# Side-chain swaps in a nanobody designed against YhcF

The target is YhcF, a GntR-family DNA-binding transcriptional regulator from Microbacteriaceae.

Target sequence, possibly one domain of the protein: MLITVDPGARASLADQVAAQIRHAIARGEFRNGERLPSARELAAAVDVNMHTVLRAYAQLQDDGLIELRRGRGATVLRSGNASFDRLRSLVVELREQAETLGVPLDDLYAMIKGAR

Starting nanobody, numbered sequentially rather than by an antibody scheme: QVQLVESGGGSVQAGGSLRLSCAASGNISSLQIEGWFRQAPGKEREGVAALNLPFDISYYADSVKGRFTVSLDNAKNTVYLQMNSLKPEDTALYYCAATNQLPIDGPLSEDNYRYWGQGTQVTVSA

Predicted starting complex, target first:
């Protein structure tokens, strides 16, 4: 998981960190129940204040994507991950059908962009 | 529905050590912080130490920094307060407290804590 922050952006550092973790969960980078880095580890890796990470994790818990548990840190919730599992499954099916029909990937992207 | 039970209080001479325990029971998995507070006779209750439970991040009042250590034994659902180099001014009734919402800006403020124990007496003789 690679997280970078822009101190000059309109969004707060905590919002930026939360958004990037949300996107990593959406991309399927974490198993259900997988631990996220500790607040100290992530703060050091991203070069932000530890309280920025705590605020980001609190937002993600409020969103239902992770839980914060005594002695276990932060873990990805099954219900949050499950929302993205269905989307990922549909994407796999879509790619398989496109391959079967000989639809090039760029044409598939155009079809997706045009769908309403 | 959280219950907190303090233990380990007692009498000790100045320079001595005591370890307080705060055993938690009930719906404790969502607790975000446990704190230690104390009230000396004739004084207001003050925050002493606190522990962020998910990440083991500790906070201390200046008066105890370097002498007191807070830690979590998750297997026993117990937070410990190790008190070293005790002074007569540490004499107080010590309370364990906890809450479900992390008080990022006030971990030692008693107003942020929902659940409270009954207290355990610590007496330090000159």
């Amino acid at each position: 998981m690679l997280i970078t922050v822009d101190p000059g952006a309109r969004a707060s550092l905590a919002d930026q960190v939360a958004a990037q973790i949300r996107h990593a969960i959406a991309r399927g980078e974490f198993r259900n129940g997988e631990r996220l880095p500790s607040a100290r580890e992530l703060a050091a890796a991203v070069d932000v204040n530890m309280h920025t990470v705590l605020r980001a994790y609190a937002q993600l818990q409020d969103d239902g994507l992770i839980e914060l548990r005594r002695g276990r840190g932060a873990t990805v919730l099954r219900s949050g991950n499950a929302s993205f599992d269905r989307l990922r499954s549909l994407v796999v099916e879509l790619r398989e059908q496109a391959e079967t029909l000989g639809v090039p990937l760029d044409d598939l992207y155009a079809m997706i962009k045009g769908a309403r | 529905q959280v219950q907190l039970v303090e233990s380990g209080g007692g009498s000790v001479q100045a320079g001595g050590s005591l370890r307080l325990s705060c055993a938690a029971s009930g719906n404790i998995s969502s607790l975000q912080i446990e704190g230690w507070f104390r009230q000396a006779p004739g004084k207001e209750r003050e925050g002493v130490a606190a522990l962020n439970l998910p990440f083991d991040i500790s906070y201390y009042a200046d008066s105890v920094k370097g002498r007191f250590t807070v830690s979590l034994d998750n297997a026993k659902n117990t937070v410990y307060l190790q008190m070293n180099s005790l002074k007569p001014e540490d004499t107080a009734l010590y309370y364990c407290a906890a809450t479900n919402q992390l008080p990022i800006d006030g971990p030692l403020s008693e107003d942020n804590y929902r659940y409270w124990g009954q207290g355990t007496q610590v007496t330090v003789s000159a």

Every structure and binding effect here is a prediction model's presumably sensible guess, and none was measured.

1. The first candidate made the swap I28→S in the binder's CDR1, where isoleucine had packed against target R70. The change was predicted to strengthen binding. A backbone hydrogen bond to R70 replaced the packing, suggesting that a smaller side chain let the main chain settle more favorably. This design became the template, the running best on which further swaps were made.

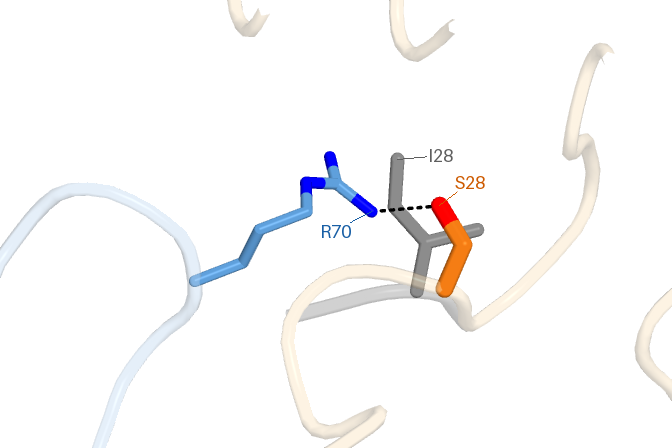
I28→S beside target R70, with the old side chain gray, the new one orange and the target blue. Only one of the repeated predictions is pictured each time, with dashes for its possible hydrogen bonds; the text counts only contacts that most of the models share.

2. Next came S29→D and I57→R. Binder S29 had shared a backbone hydrogen bond with target R70, while I57 in CDR2 lay against target M50 and L54. The pair was expected to hurt badly, and the template stayed. The nanobody could no longer be placed with confidence. A charged arginine on two hydrophobic residues was a plausible cause, although neither swap was tested alone.

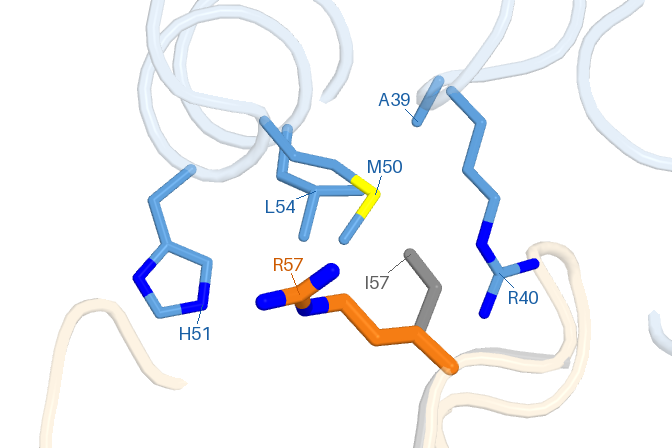
I57→R laid onto the template's pose, with target A39, R40, M50, H51 and L54.

3. This candidate combined P54→V in CDR2 with L102→F and I104→V in CDR3. The proline had touched target L68, R69 and G73, the leucine target L54, and the isoleucine target H51, L54 and R55. Binding was predicted to strengthen, and all three were kept. Binder V54 and F102 retained their predecessors' packing partners, while V104 left target L54 and added a backbone hydrogen bond to H51. Backbone bonds to target G71 and G73 disappeared, and binder Q32 gained a hydrogen bond to target Q61. The hydrophobic surfaces may have fitted better overall, but no single swap could take the credit.

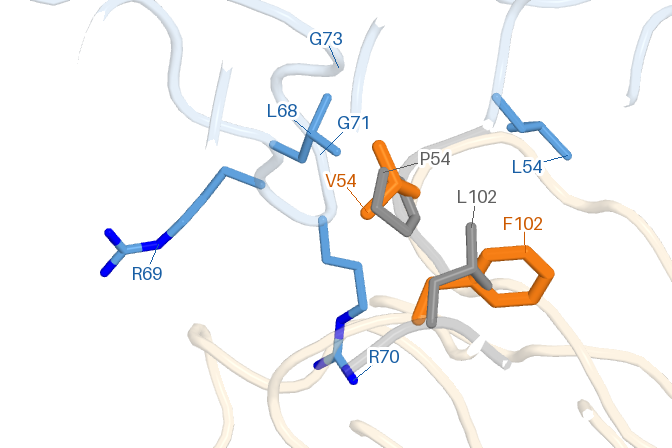
P54→V and L102→F with target L54, L68, R69, R70, G71 and G73.

4. S28→V was paired with Q32→K. By now binder S28 only grazed target R70, whereas Q32 hydrogen-bonded to target Q61 and the backbone of L68. Together the swaps were predicted to weaken binding, so the template stood. V28 made a backbone hydrogen bond to R70, and K32 merely packed against L68. Binder F102 reached target A58 and L68, but binder S29 and N77 lost hydrogen bonds to target R69 and R70, respectively. The combined polar losses may have outweighed the gains.

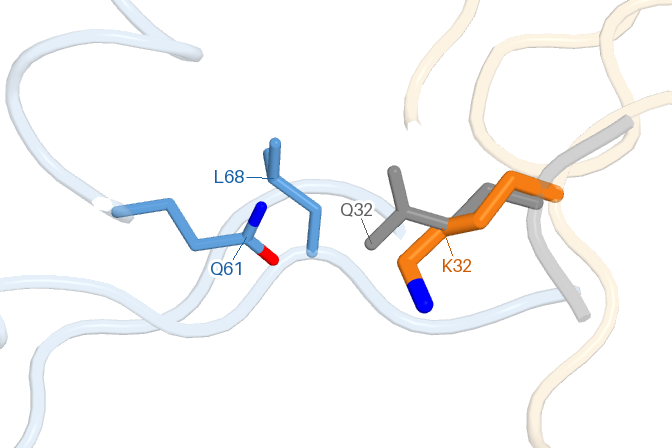
Q32→K beside target Q61 and L68.

5. S28→V appeared again, with S58→P and P103→L. Binder S28 had brushed target R70, and the other two had no lasting contact. This combination was expected to help and became the template. V28 again formed its backbone bond to R70, and binder F102 again reached target A58 and L68, while the bonds from binder Q32 to target Q61 and from binder N77 to R70 were lost. P58 and L103 stayed off the target. They may have shaped their loops, but the contacts alone did not explain the gain.

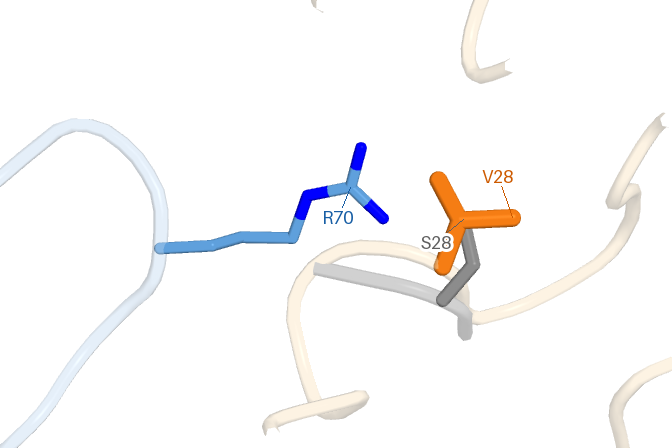
S28→V beside target R70.

6. The swaps S29→D and I33→F both fell in CDR1. The serine had lightly touched target R69 and R70, and the isoleucine had no regular partner on the target. The prediction was for stronger binding, and both were carried forward. D29 made a backbone hydrogen bond to R69, while F33 remained out of contact. An acidic residue may suit the neighborhood of two arginines. Its acceptance here also pointed to I57→R as the likelier problem in candidate 2.

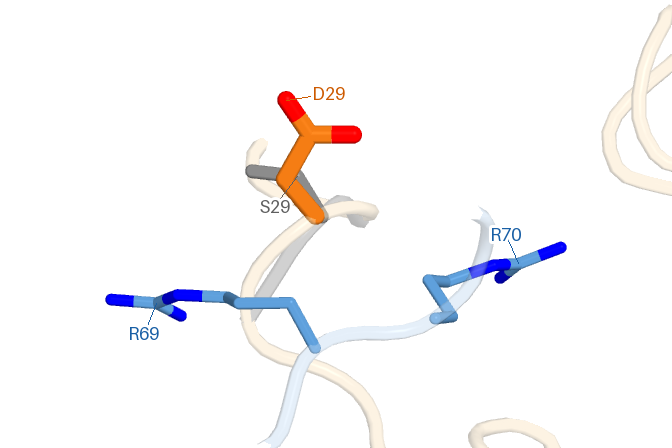
S29→D beside target R69 and R70.

7. F55→G removed a CDR2 ring that had nestled among target S38, A39, L54, Y57, L68 and G73. This single swap was predicted to weaken binding greatly and was discarded. No dependable arrangement of the complex emerged. Glycine has no side chain to fill that largely hydrophobic pocket and also loosens the backbone, so the phenylalanine probably served as an anchor.

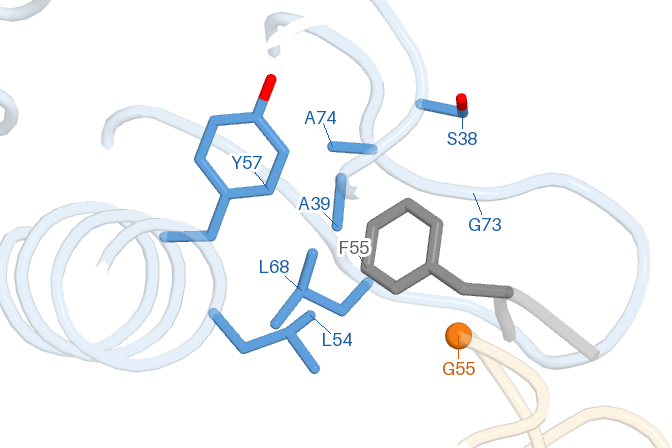
F55→G among target S38, A39, L54, Y57, L68, G73 and A74.

8. L31→F, I57→R and Y59→I were tried together. Binder L31 had skimmed target R70, I57 had rested on target M50 and L54, and Y59 had just reached that same leucine. The set was expected to hurt severely and was not kept. With the binder's position uncertain, no new contacts could be read. Arginine at 57 had now appeared in two large losses, consistent with a need for a nonpolar residue there, though its companions could have contributed.

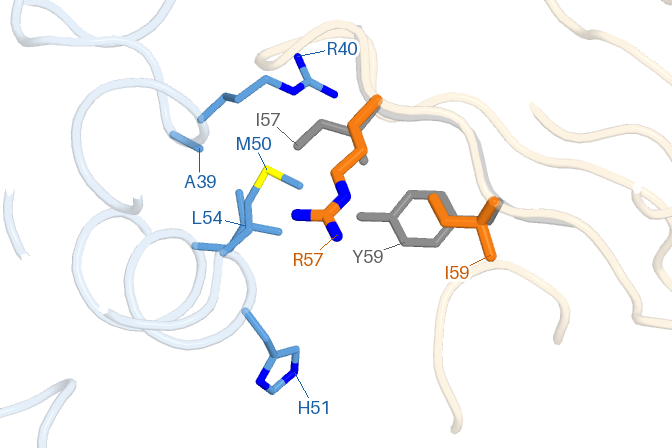
I57→R and Y59→I laid onto the template's pose, with target A39, R40, M50, H51 and L54.

9. Another candidate carried V28→I, L53→E and F55→L. Binder V28 had been in marginal contact with target R70, L53 had packed against it, and F55 had filled the pocket by target Y57 and L68. Much weaker binding was predicted, leaving the template unchanged. The model found no convincing placement. Leucine may have been a poor substitute for a broad, flat ring, but the new charge at binder position 53 was another possible cause.

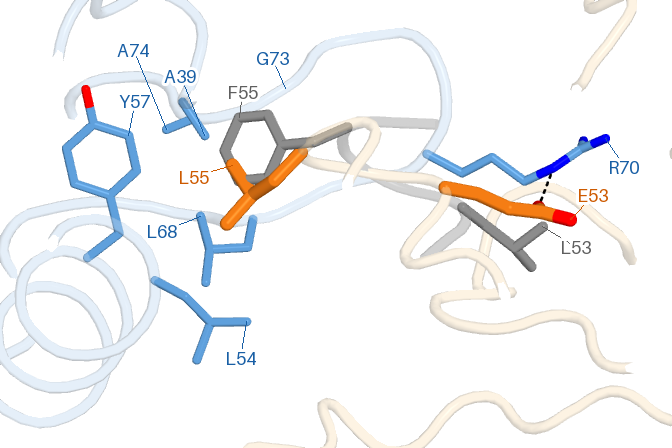
F55→L and L53→E with target A39, L54, Y57, L68, R70, G73 and A74.

10. I57→V trimmed one carbon from the binder side chain that spanned target M50 and L54. The swap was expected to hurt, and isoleucine was retained. Valine still touched M50 but no longer packed against L54. Since both residues are hydrophobic and similarly branched, this isolated change suggested that reach mattered here as well as chemistry.

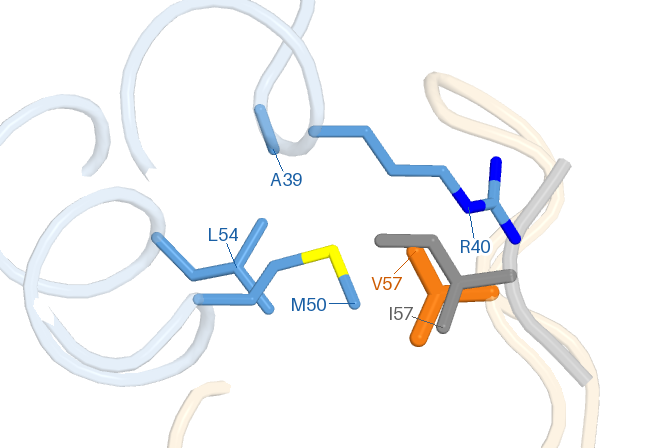
I57→V with target A39, R40, M50 and L54.

11. L53→A, F102→Y and D105→N came as a group. Binder L53 had leaned on target R70, and F102 on target L54, A58 and L68. Binder D105 had made a hydrogen bond to target H51 and a salt bridge to R55. The group was predicted to weaken binding sharply and was dropped. Neutral N105 lost the salt bridge and only brushed H51, Y102 lost target L54, and binder V104 stopped packing against H51. Binder A53 kept its contact with R70, backbone bonds to target G71 and G73 returned, and binder E34 gained a salt bridge to R70. Those gains apparently could not repay the losses along the target helix, though the blame could not be divided among the swaps.

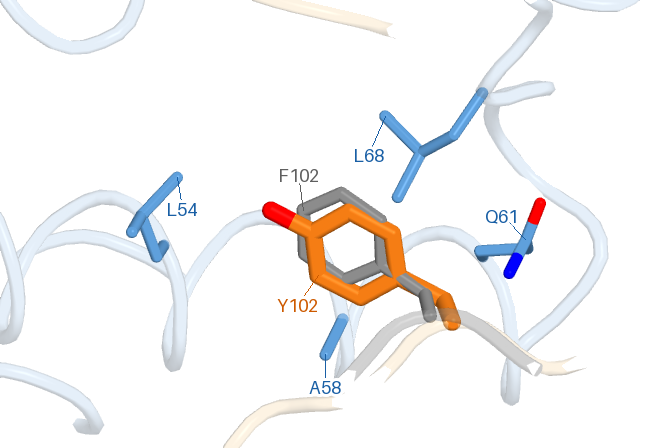
F102→Y with target L54, A58, Q61 and L68.

12. D29→E and L31→I accompanied F55→S. The aspartate had made a backbone hydrogen bond to target R69, the leucine had grazed target R70, and the phenylalanine had occupied its pocket. These swaps were expected to hurt a great deal, and none was adopted. The complex was too uncertain to inspect. Small, polar serine probably left the pocket unfilled, much as glycine would.

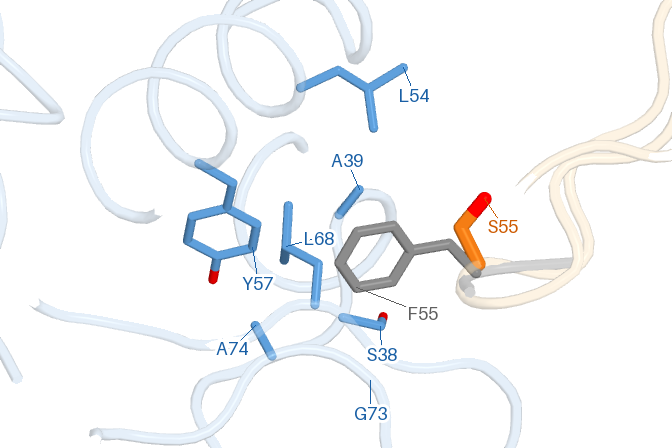
F55→S laid onto the template's pose, with target S38, A39, L54, Y57, L68, G73 and A74.

13. This candidate introduced D29→A, S30→W and D105→Y. Binder D29 had bonded to target R69, S30 had no consistent contact, and D105 had engaged target H51 and R55. Binding was predicted to weaken drastically, so the template remained. No reliable binding geometry was found. As in candidate 11, removing the charge opposite R55 was a reasonable suspect, but adding two bulky aromatics or losing D29 could also have mattered.

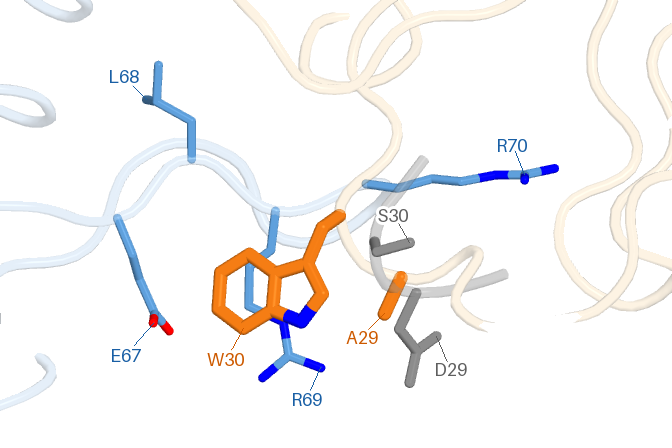
D29→A and S30→W with target E67, L68, R69 and R70.

14. Q32→Y, N52→W and F55→M followed. Binder Q32 had hydrogen-bonded to the backbone of target L68, N52 had made glancing contact with target L54, and F55 had sat in the pocket. The trio was expected to hurt heavily and was set aside. The binder had no well-defined position afterward. Flexible methionine may not have reproduced the ring's shape, and the two larger residues may have crowded the interface.

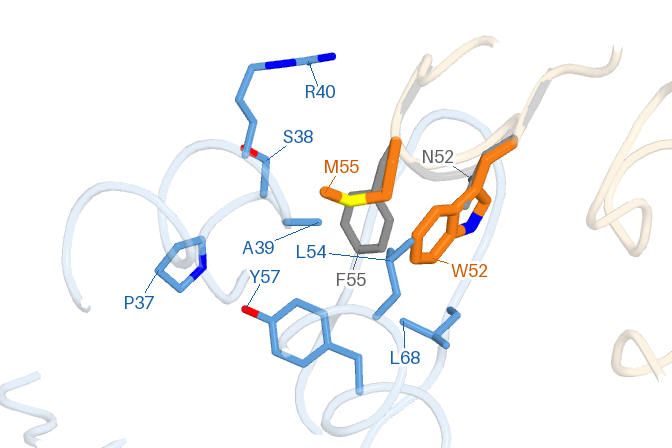
F55→M and N52→W laid onto the template's pose, with target P37, S38, A39, R40, L54, Y57 and L68.

15. L31→M, F55→R and Y59→W changed the binder's pocket residue and two positions that had lightly touched target R70 and L54. The prediction was for far weaker binding, and the template was kept. Again there were no trustworthy contacts to examine. Burying arginine's charge among nonpolar side chains was probably costly, although the other swaps could not be cleared.

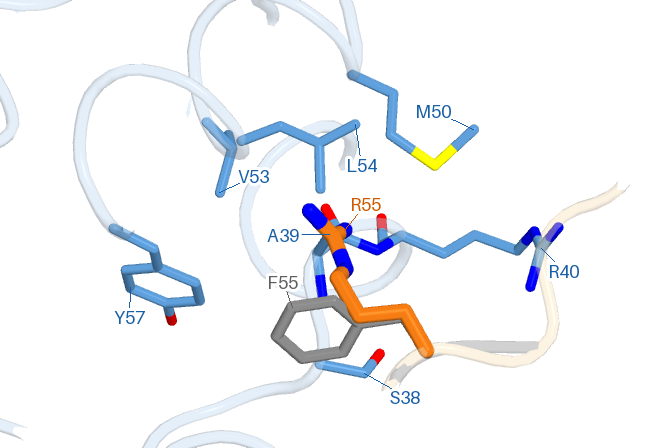
F55→R laid onto the template's pose, with target S38, A39, R40, M50, V53, L54 and Y57.

16. Q32→K was made alone, replacing the glutamine that hydrogen-bonded to the backbone of target L68. It was predicted to strengthen binding and entered the template. Lysine packed against L68 instead, presumably through the hydrocarbon part of its side chain. In candidate 4 the same swap had also cost a bond to target Q61, which this template already lacked. That may explain the opposite outcomes, although several other binder residues differed too.

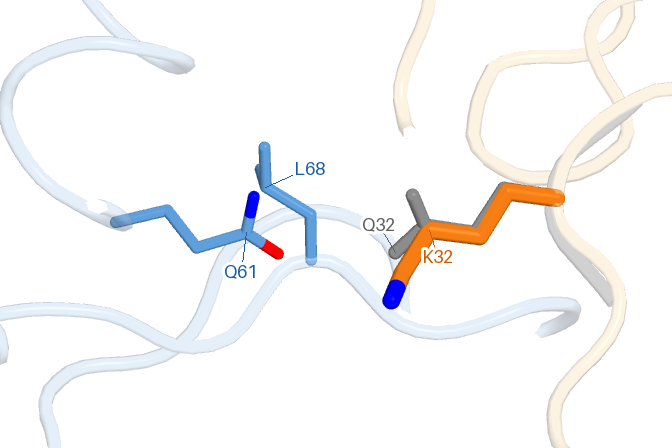
Q32→K with target Q61 and L68.

17. Q101→K altered a CDR3 residue that had no persistent contact with the target. Predicted binding was essentially unchanged, and the swap was not taken up. The lysine found no partner either, so its charge probably lay too far from the target to matter.

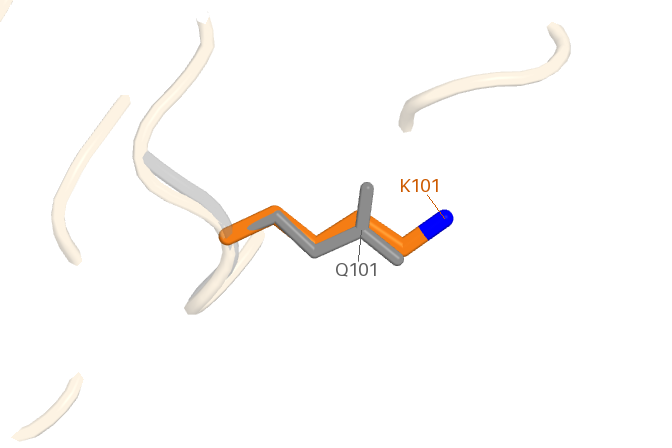
Q101→K, with no target residue near enough to draw.

18. E34→M replaced an acidic CDR1 residue that made no steady contact in the template. It was expected neither to help nor to hurt appreciably, and glutamate stayed. Methionine also remained off the target. Binder N77 regained its hydrogen bond to target R70, apparently with little net effect.

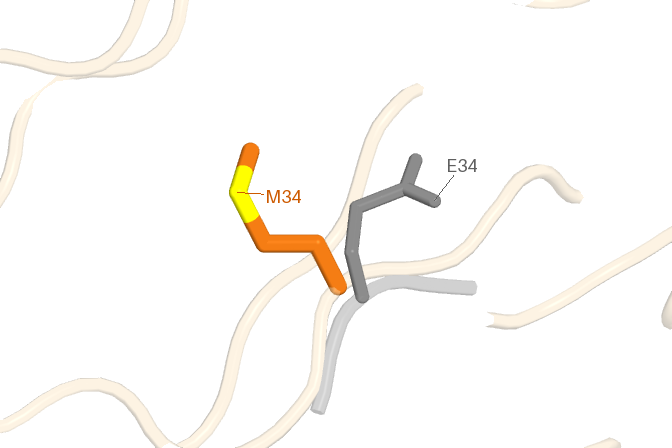
E34→M, with no target residue near enough to draw.

The best design overall was candidate 16, which had a confidently modelled interface and was predicted to bind far more strongly than the starting nanobody. Its net changes were I28→V, S29→D, Q32→K, I33→F, P54→V, S58→P, L102→F, P103→L and I104→V.

Final sequence: QVQLVESGGGSVQAGGSLRLSCAASGNVDSLKFEGWFRQAPGKEREGVAALNLVFDIPYYADSVKGRFTVSLDNAKNTVYLQMNSLKPEDTALYYCAATNQFLVDGPLSEDNYRYWGQGTQVTVSA

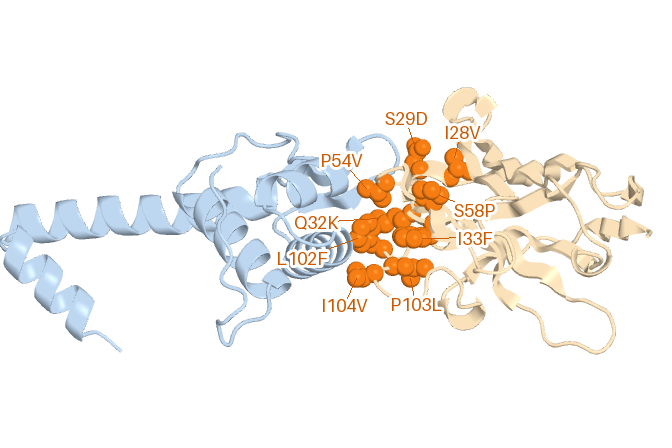
The whole final complex, with the target pale blue, the binder pale orange and side chains that differ from the start as orange spheres.

Against this target, the predictions favor a hydrophobic core supplied by CDR2. Its center was binder F55, which in the final design lay among target S38, A39, L54, Y57, L68, G73 and A74 and, like binder D56, made a backbone hydrogen bond to target R40. Beside it, position 57 called for isoleucine's reach across target M50 and L54. Nonpolar binder L53 and V54 covered target L68, R69, R70 and G73.

Along the target helix, the predictions favor phenylalanine at binder position 102 and valine at 104, which arrived together, and an aspartate at 105 to pair with target R55 and H51. In CDR1 they favor lysine at 32 against target L68, at least in the final setting, and modest side chains at 28 and 29 that permit backbone hydrogen bonds near target R69 and R70.

The predictions argue against replacing binder F55, shortening I57 or making it arginine, and removing the charge of D105. Single swaps support this for F55→G and I57→V, while the rest is inferred from combinations. Little is expected from swaps like those at binder positions 34 and 101, which left the side chain out of the target's reach.